Q: The target is a lipocalin/cytosolic fatty-acid binding domain-containing protein from Laurasiatheria.

Target sequence: MLQVLLVGCILALLRASSGQAQVPIQANFDANQFQGTWYVVGVVSDDQGFLDSKDNMKMPVVLVTSLANGDLALKFGYSTPDGSCQKVDATLSKGAMDGQFSNAAMAQTDVRVVSTDYEHFAVVYLETQKEGVRNVWLQLYGGWRRS

Starting minibinder: PNYDNPEDYREEMRKWQKAVEKIFLALLIQLGMSKKNAEGFLKKLLEAGKAAKNDEQAEAKFDELLREFDFSGMSKKEIRELKKGFVRGVRAMN

Folding the sequences together gives this model.
Amino acid sequence: MLQVLLVGCILALLRASSGQAQVPIQANFDANQFQGTWYVVGVVSDDQGFLDSKDNMKMPVVLVTSLANGDLALKFGYSTPDGSCQKVDATLSKGAMDGQFSNAAMAQTDVRVVSTDYEHFAVVYLETQKEGVRNVWLQLYGGWRRS
Amino acid sequence: PNYDNPEDYREEMRKWQKAVEKIFLALLIQLGMSKKNAEGFLKKLLEAGKAAKNDEQAEAKFDELLREFDFSGMSKKEIRELKKGFVRGVRAMN
């Protein structure tokens, strides 16, 4: 509700600032603590393809595993309306700062874990660059009793 | 994965709201607003967003905030795009 309002303002500023403003990263980000199952419970973006699709509310499940080199292995699972499950694997390459990542295969030039309690919620920022078009994303992740 | 209990979802939403506010404040400060000015602006912006019901009201309320707070550190483009983002956000809430 008010989160949607502020996210729209944030995305507008990030686009207008031409890189002068930087999205903060979770202080002392700990990849080992971030491991586990996360649910995508909210997504906001300036990407028109996303804005035109109402099916983006499918609430994908993401399993996060921390790798020895600092990278994150992600396994994405989706529930389709017929009850079937689809799975995709991806790797986030560790960036210059703890909590910053990228994934060239998915055109994600800047991925940041902005804030998390490692147990119940996370806010993730993504910047994509596709064919010269830059888009920005904010995602809310929910975690339920990590094990 | 669905949340069956609204109160469980509410705690995550409150934490998300706080994190989003922190991001917005950090960006405003990086763009030249003092901490006090940014905090005051955020509070009034949220109040304006709750009150506005359409684009016209959102634009008018944002223009009031432009007169009330100091934006001298931000470029005209940044202010213009912020206004557009606010209006789009009000639209999405209604």

A: All structures and binding outcomes here are computed predictions, not measurements.

Q: Does the L31M/G89L variant hold on to the target more tightly?

A: Seemingly not; its predicted grip loosens, so the start remains the incumbent. In binder helix 1, Leu31 touches target Leu13 and Ala21, while Met31 keeps only Leu13. In helix 4, Gly89 grazes target Leu5, whereas Leu89 meets Val4, Leu5 and Gly8. Either edit could be responsible.

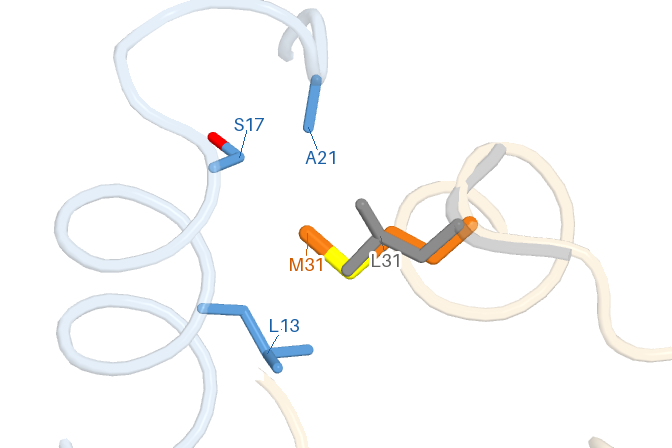
L31M beside target Leu13, Ser17 and Ala21, with the old side chain gray, the new one orange and target residues blue. In every panel, a dashed line is a polar contact in that particular model; some don't hold up in repeat predictions, and the text doesn't count them.

Q: What happens to binding if we go with A19K?

A: Predicted binding gets far weaker. Ala19, in binder helix 1, lies close to target Ser115, Phe121 and Val123. Lysine rests against Phe121, but binder Lys15 loses both that ring and its salt bridge to target Asp117. A long, charged side chain probably fits poorly in this largely nonpolar spot.

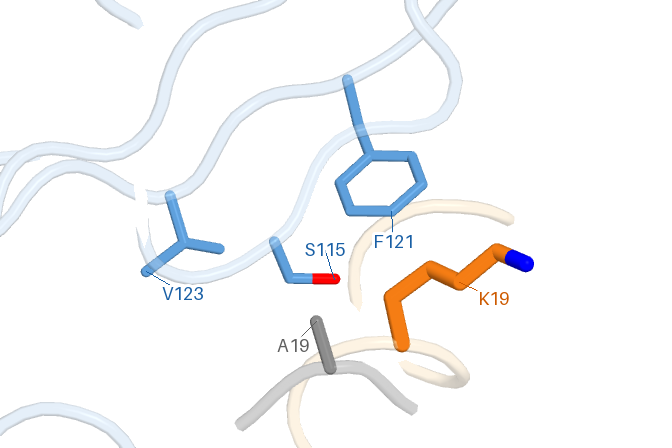
A19K with target Ser115, Phe121 and Val123.

Q: Would K15A/E78Q be preferred over the incumbent for engaging the target?

A: Yes, it is predicted to bind better and becomes the incumbent. In binder helix 1, Ala15 keeps lysine's contact with target Phe121 but gives up the Asp117 salt bridge. In helix 4, Glu78 touches target Ala16 and Ser17; neutral Gln78 retains Ala16 and hydrogen-bonds to Ser17 and Gln20. Those bonds may help, though this step isolates neither edit.

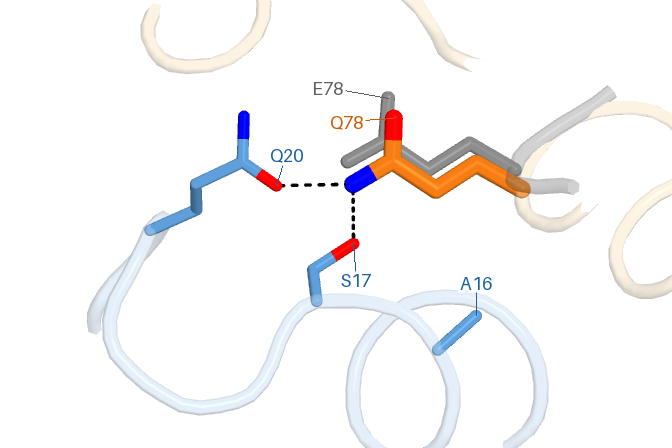
E78Q with target Ala16, Ser17 and Gln20.

Q: Should I prioritize I23T/F86S when choosing which binders to make?

A: No particular reason; predicted binding is about the same, and the incumbent stays. In binder helix 1, Thr23 keeps isoleucine's contacts with target Ile10 and Pro24 but loses Val114. In helix 4, Ser86 only skims target Leu5 and Cys9, which Phe86 covers. The contacts don't explain why these losses are tolerated.

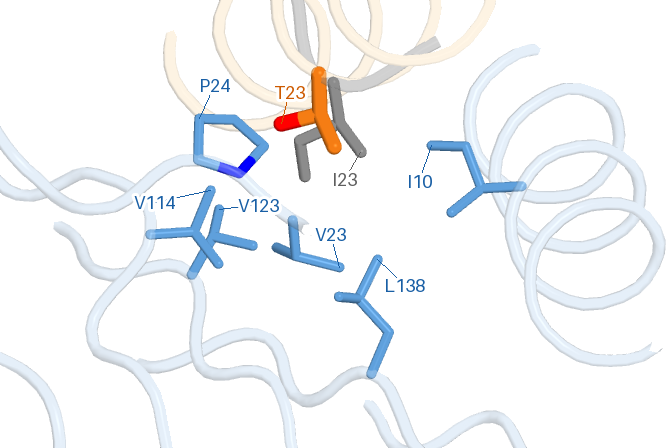
I23T with target Ile10, Pro24 and Val114.

Q: Does R88K favour binding or disfavour it?

A: Neither, the prediction suggests, so arginine stays. Arg88, in binder helix 4, only brushes target Ala12, and lysine keeps the charge without a steady partner.

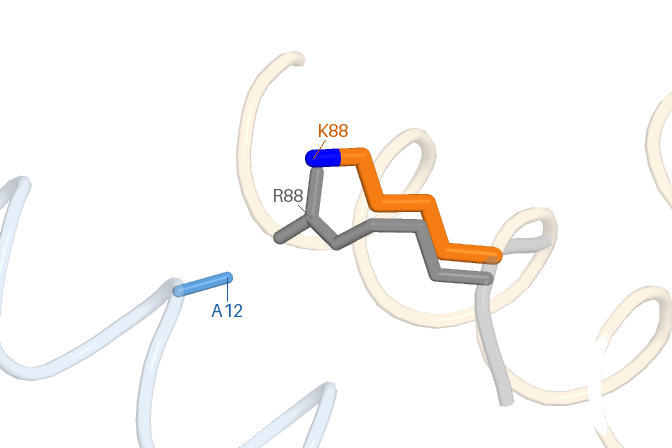
R88K near target Ala12.

Q: Does the L31Y variant grip the target more tightly?

A: Seemingly not; its modelled hold loosens. Binder Leu31 nestles among target Leu13, Gln20 and Ala21. Tyrosine keeps only Leu13, adding a hydrogen bond to its backbone, while binder Gln78 loses its bond to target Ser17. The larger ring may disturb this corner.

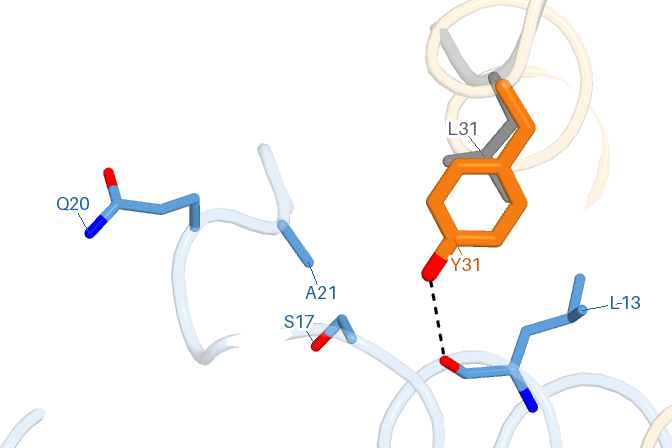
L31Y with target Leu13, Ser17, Gln20 and Ala21.

Q: What happens to binding with V20L?

A: It is predicted to improve, and V20L joins the incumbent. Val20, in binder helix 1, touches Leu6 and Val7 on the target's N-terminal helix. Leucine keeps both and also reaches Gln3 and Ile10, so its extra carbon probably fills this mostly hydrophobic space better.

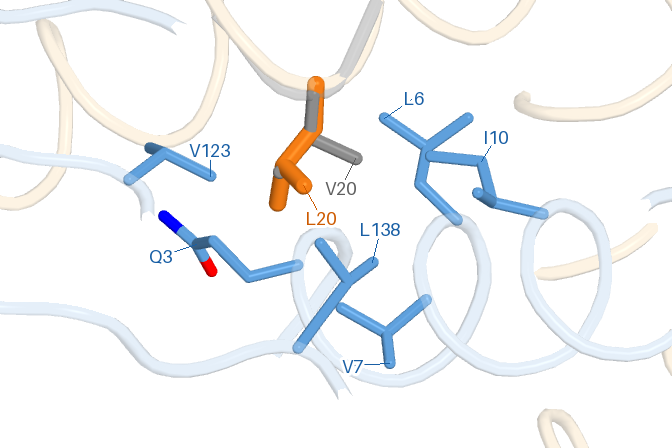
V20L with target Gln3, Leu6, Val7 and Ile10.

Q: Would F86L be preferred over the incumbent?

A: No, the incumbent is expected to bind better. Binder Phe86 spans target Leu5 and Cys9, while leucine reaches only Cys9. Lost contact alone is a poor explanation, since the smaller serine is tolerated here alongside I23T.

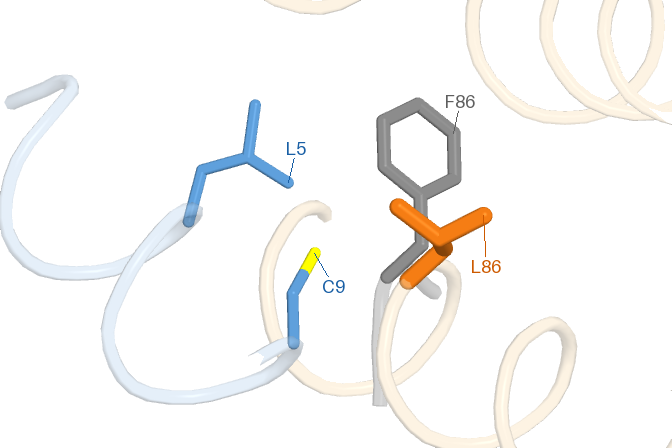
F86L with target Leu5 and Cys9.

Q: Should I prioritize L27K?

A: No, deprioritize it; computed binding falls sharply. Leu27, in binder helix 1, sits against target Leu13, Leu14 and Ala21. Lysine keeps Leu13 and hydrogen-bonds to Ser17, but loses the other two. That bond probably cannot repay the cost of placing a charge in a greasy patch.

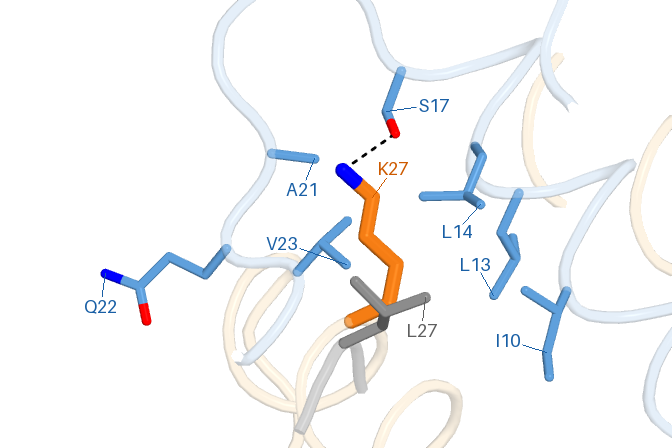
L27K with target Leu13, Leu14, Ser17 and Ala21.

Q: Does Y3E favour binding or disfavour it?

A: Disfavours it, by prediction. Tyr3, in the binder's N-terminal loop, lies against target Tyr39, Val41, Met59 and Gly142 and hydrogen-bonds to the Gly143 backbone. Glutamate makes no lasting contact, plausibly because it cannot replace a ring on this nonpolar surface.

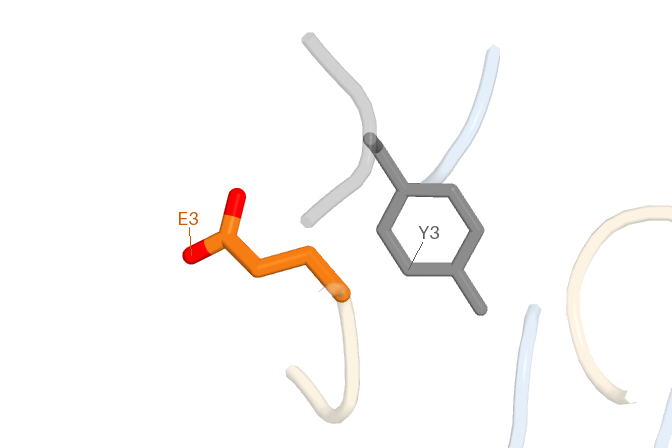
Y3E, with the old binder overlaid on the new pose and no target residue near enough to draw.

Q: Does the Q30N variant hold the target more tightly?

A: Seemingly not; its predicted grip weakens. Gln30, in binder helix 1, touches target Ala21 and hydrogen-bonds to the Gln22 backbone. Asparagine has the same amide on a shorter arm, which apparently leaves it just short of this loop.

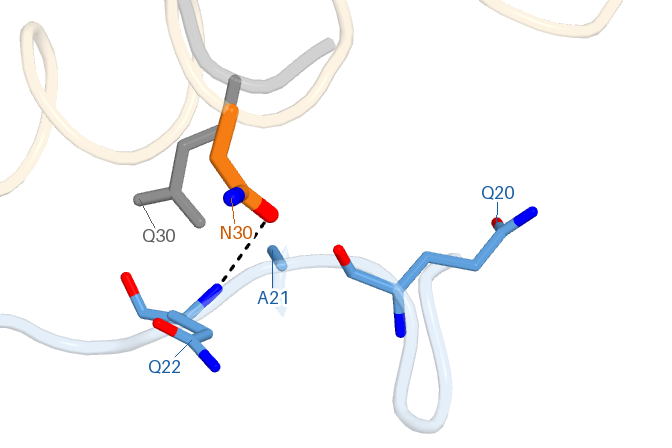
Q30N with target Gln20, Ala21 and Gln22.

Q: What happens if we go with Y3F/L28A?

A: Nothing really; modelled binding is roughly unchanged, so neither edit is kept. Binder Phe3 retains target Tyr39, Val41 and Met59 but loses Gly142 and the Gly143 hydrogen bond, hinting that the ring matters more than the hydroxyl. In binder helix 1, Ala28 gives up only leucine's faint contact with target Leu13.

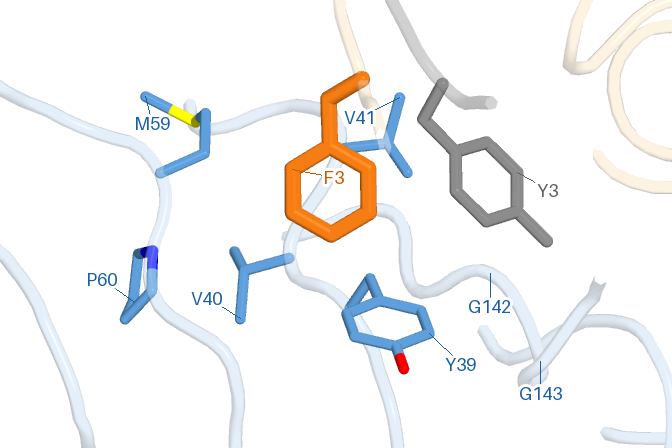
Y3F with target Tyr39, Val41, Met59 and Gly143.

Q: Would Q17R/L82F be preferred for engaging the target?

A: No, the incumbent is predicted to bind better. Gln17, in binder helix 1, touches target Gln3 and hydrogen-bonds to its backbone; arginine leans on Leu2 instead. In helix 4, Phe82 meets target Cys9 and Leu13 as leucine does. Binder Tyr3 also loses contacts, and neither edit can be blamed alone.

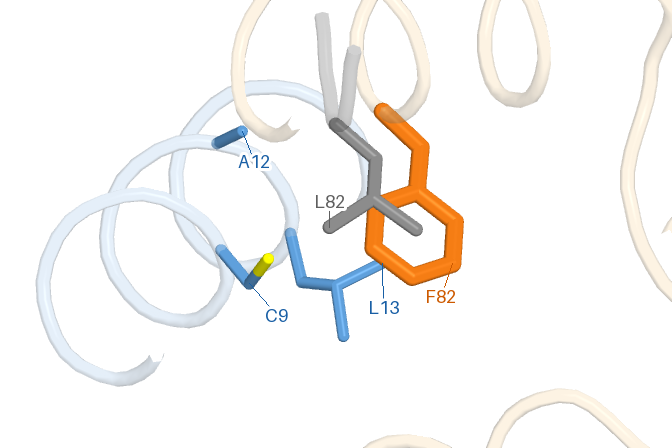
L82F with target Cys9, Ala12 and Leu13.

Q: Should I prioritize L31Y now that the incumbent carries V20L?

A: No; predicted binding falls again. Binder Tyr31 keeps target Leu13, bonds to its backbone and touches Ser17, but gives up leucine's contacts with Gln20 and Ala21. Binder Leu27 also loses target Ala21, as in every variant at position 31, suggesting that leucine helps seat this region.

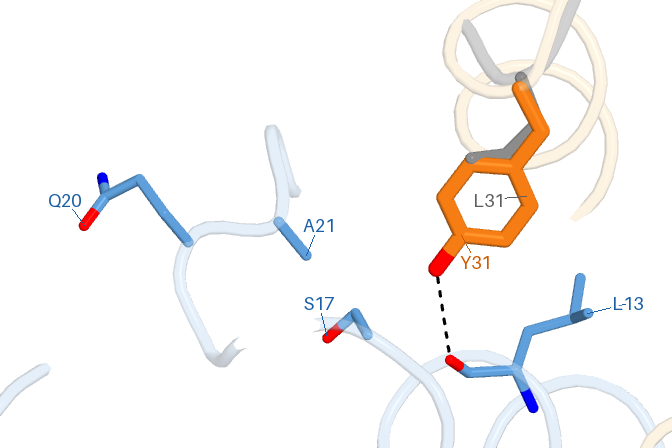
L31Y beside target Leu13, Ser17, Gln20 and Ala21.

Q: Does E12L favour binding or disfavour it?

A: Favours it in the prediction, and E12L enters the incumbent. Glu12, in binder helix 1, hardly reaches target His120. Leucine settles against Val41, Phe121 and Leu140 on the target's strands, a hydrophobic surface that likely suits it better than a carboxylate.

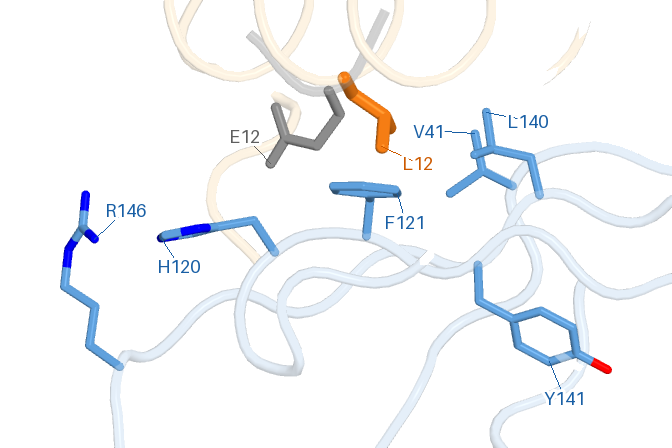
E12L with target Val41, His120, Phe121 and Leu140.

Q: Does the G85A/M93I variant hold on more tightly?

A: Seemingly not; its computed grip stays similar, and the incumbent stands. In binder helix 4, Ala85 firms up glycine's slight contact with target Cys9, and Ile93 adds target Leu2 to methionine's Met1 and Leu5. Binder Gln17 loses target Gln3, perhaps offsetting those gains.

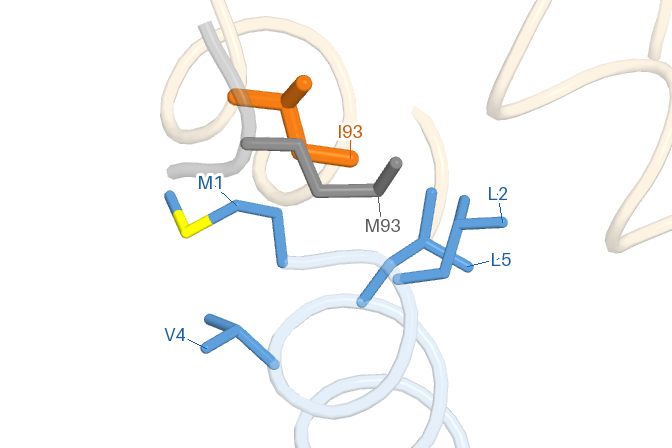
M93I with target Met1, Leu2, Val4 and Leu5.

Q: What happens to binding with P1D/Y3E?

A: Little change is predicted, and neither edit is kept. Binder Pro1 touches target Tyr39 and Trp144, and Tyr3 bonds to the target's Gly143 backbone; neither acidic replacement finds a steady partner. Tyr3 already lacks its earlier ring contacts in this incumbent, which may be why replacing it now seems harmless. Binder Asp8 and Leu12 also pick up target Trp144.

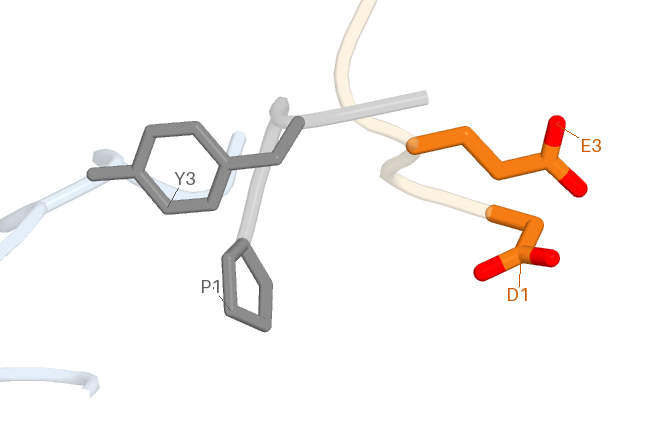
P1D/Y3E, with the old binder overlaid on the new pose and no target residue near enough to draw.

Q: Would F86M be preferred over the incumbent?

A: No; neither is predicted to bind better, so phenylalanine stays. Binder Met86 keeps target Leu5 and loses Cys9, the reverse of leucine. Since the tolerated serine variant scarcely reaches either, the contacts give no simple rule here.

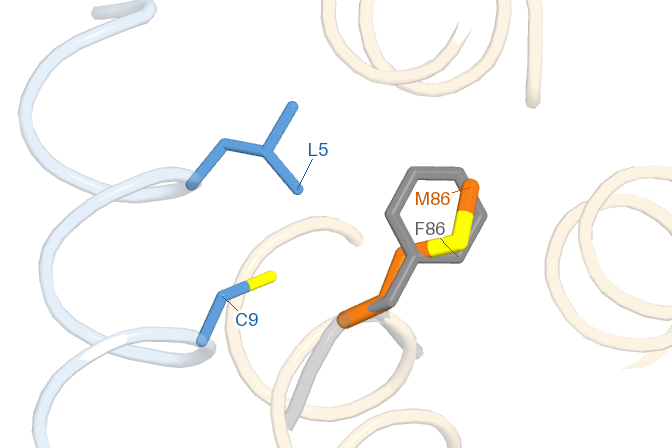
F86M with target Leu5 and Cys9.

Q: Which design ranks best overall?

A: The one carrying E12L/K15A/V20L/E78Q, which is predicted to bind far better than the start, with a confidently modelled interface.

Its sequence: PNYDNPEDYRELMRAWQKALEKIFLALLIQLGMSKKNAEGFLKKLLEAGKAAKNDEQAEAKFDELLREFDFSGMSKKQIRELKKGFVRGVRAMN

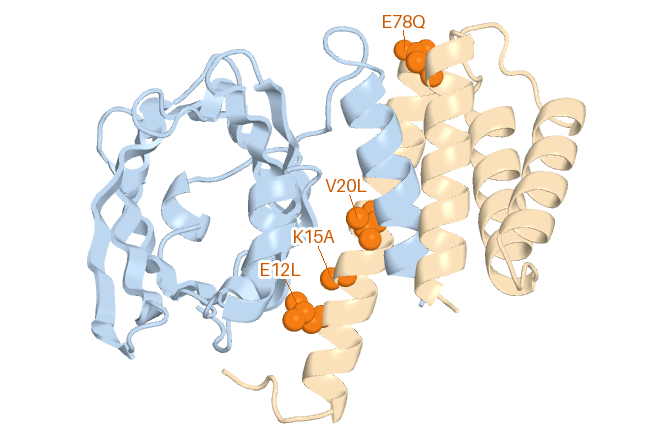
The whole final complex, with the target pale blue, the binder pale orange and side chains that differ from the start as orange spheres.

Q: What does this target want from a binder?

A: The predictions favour hydrophobic coverage of its N-terminal helix and neighbouring strands. Binder Leu20, Ile23, Phe24, Leu27 and Leu31 follow the target's Leu6, Ile10 and Leu13 face, with binder Leu82, Phe86 and Met93 flanking that helix. Binder Leu12 and Trp16 cover the strands around target Leu140. Single edits support leucine at binder positions 12, 20, 27 and 31, and alanine over lysine at 19.

At the polar edges, the favoured design uses glutamines: binder Gln17 and Gln30 reach the target's backbone, and Gln78 bonds to target Ser17 and Gln20. Only Gln30 is tested alone, and the gain with Gln78 is shared with Ala15.

The predictions argue against lysine at binder positions 19 and 27 above all, and also against methionine or tyrosine at 31 (methionine being seen only with G89L), a shorter amide at 30 and leucine at 86. An aromatic ring at binder position 3 seems worth keeping when it lies against the target's strands.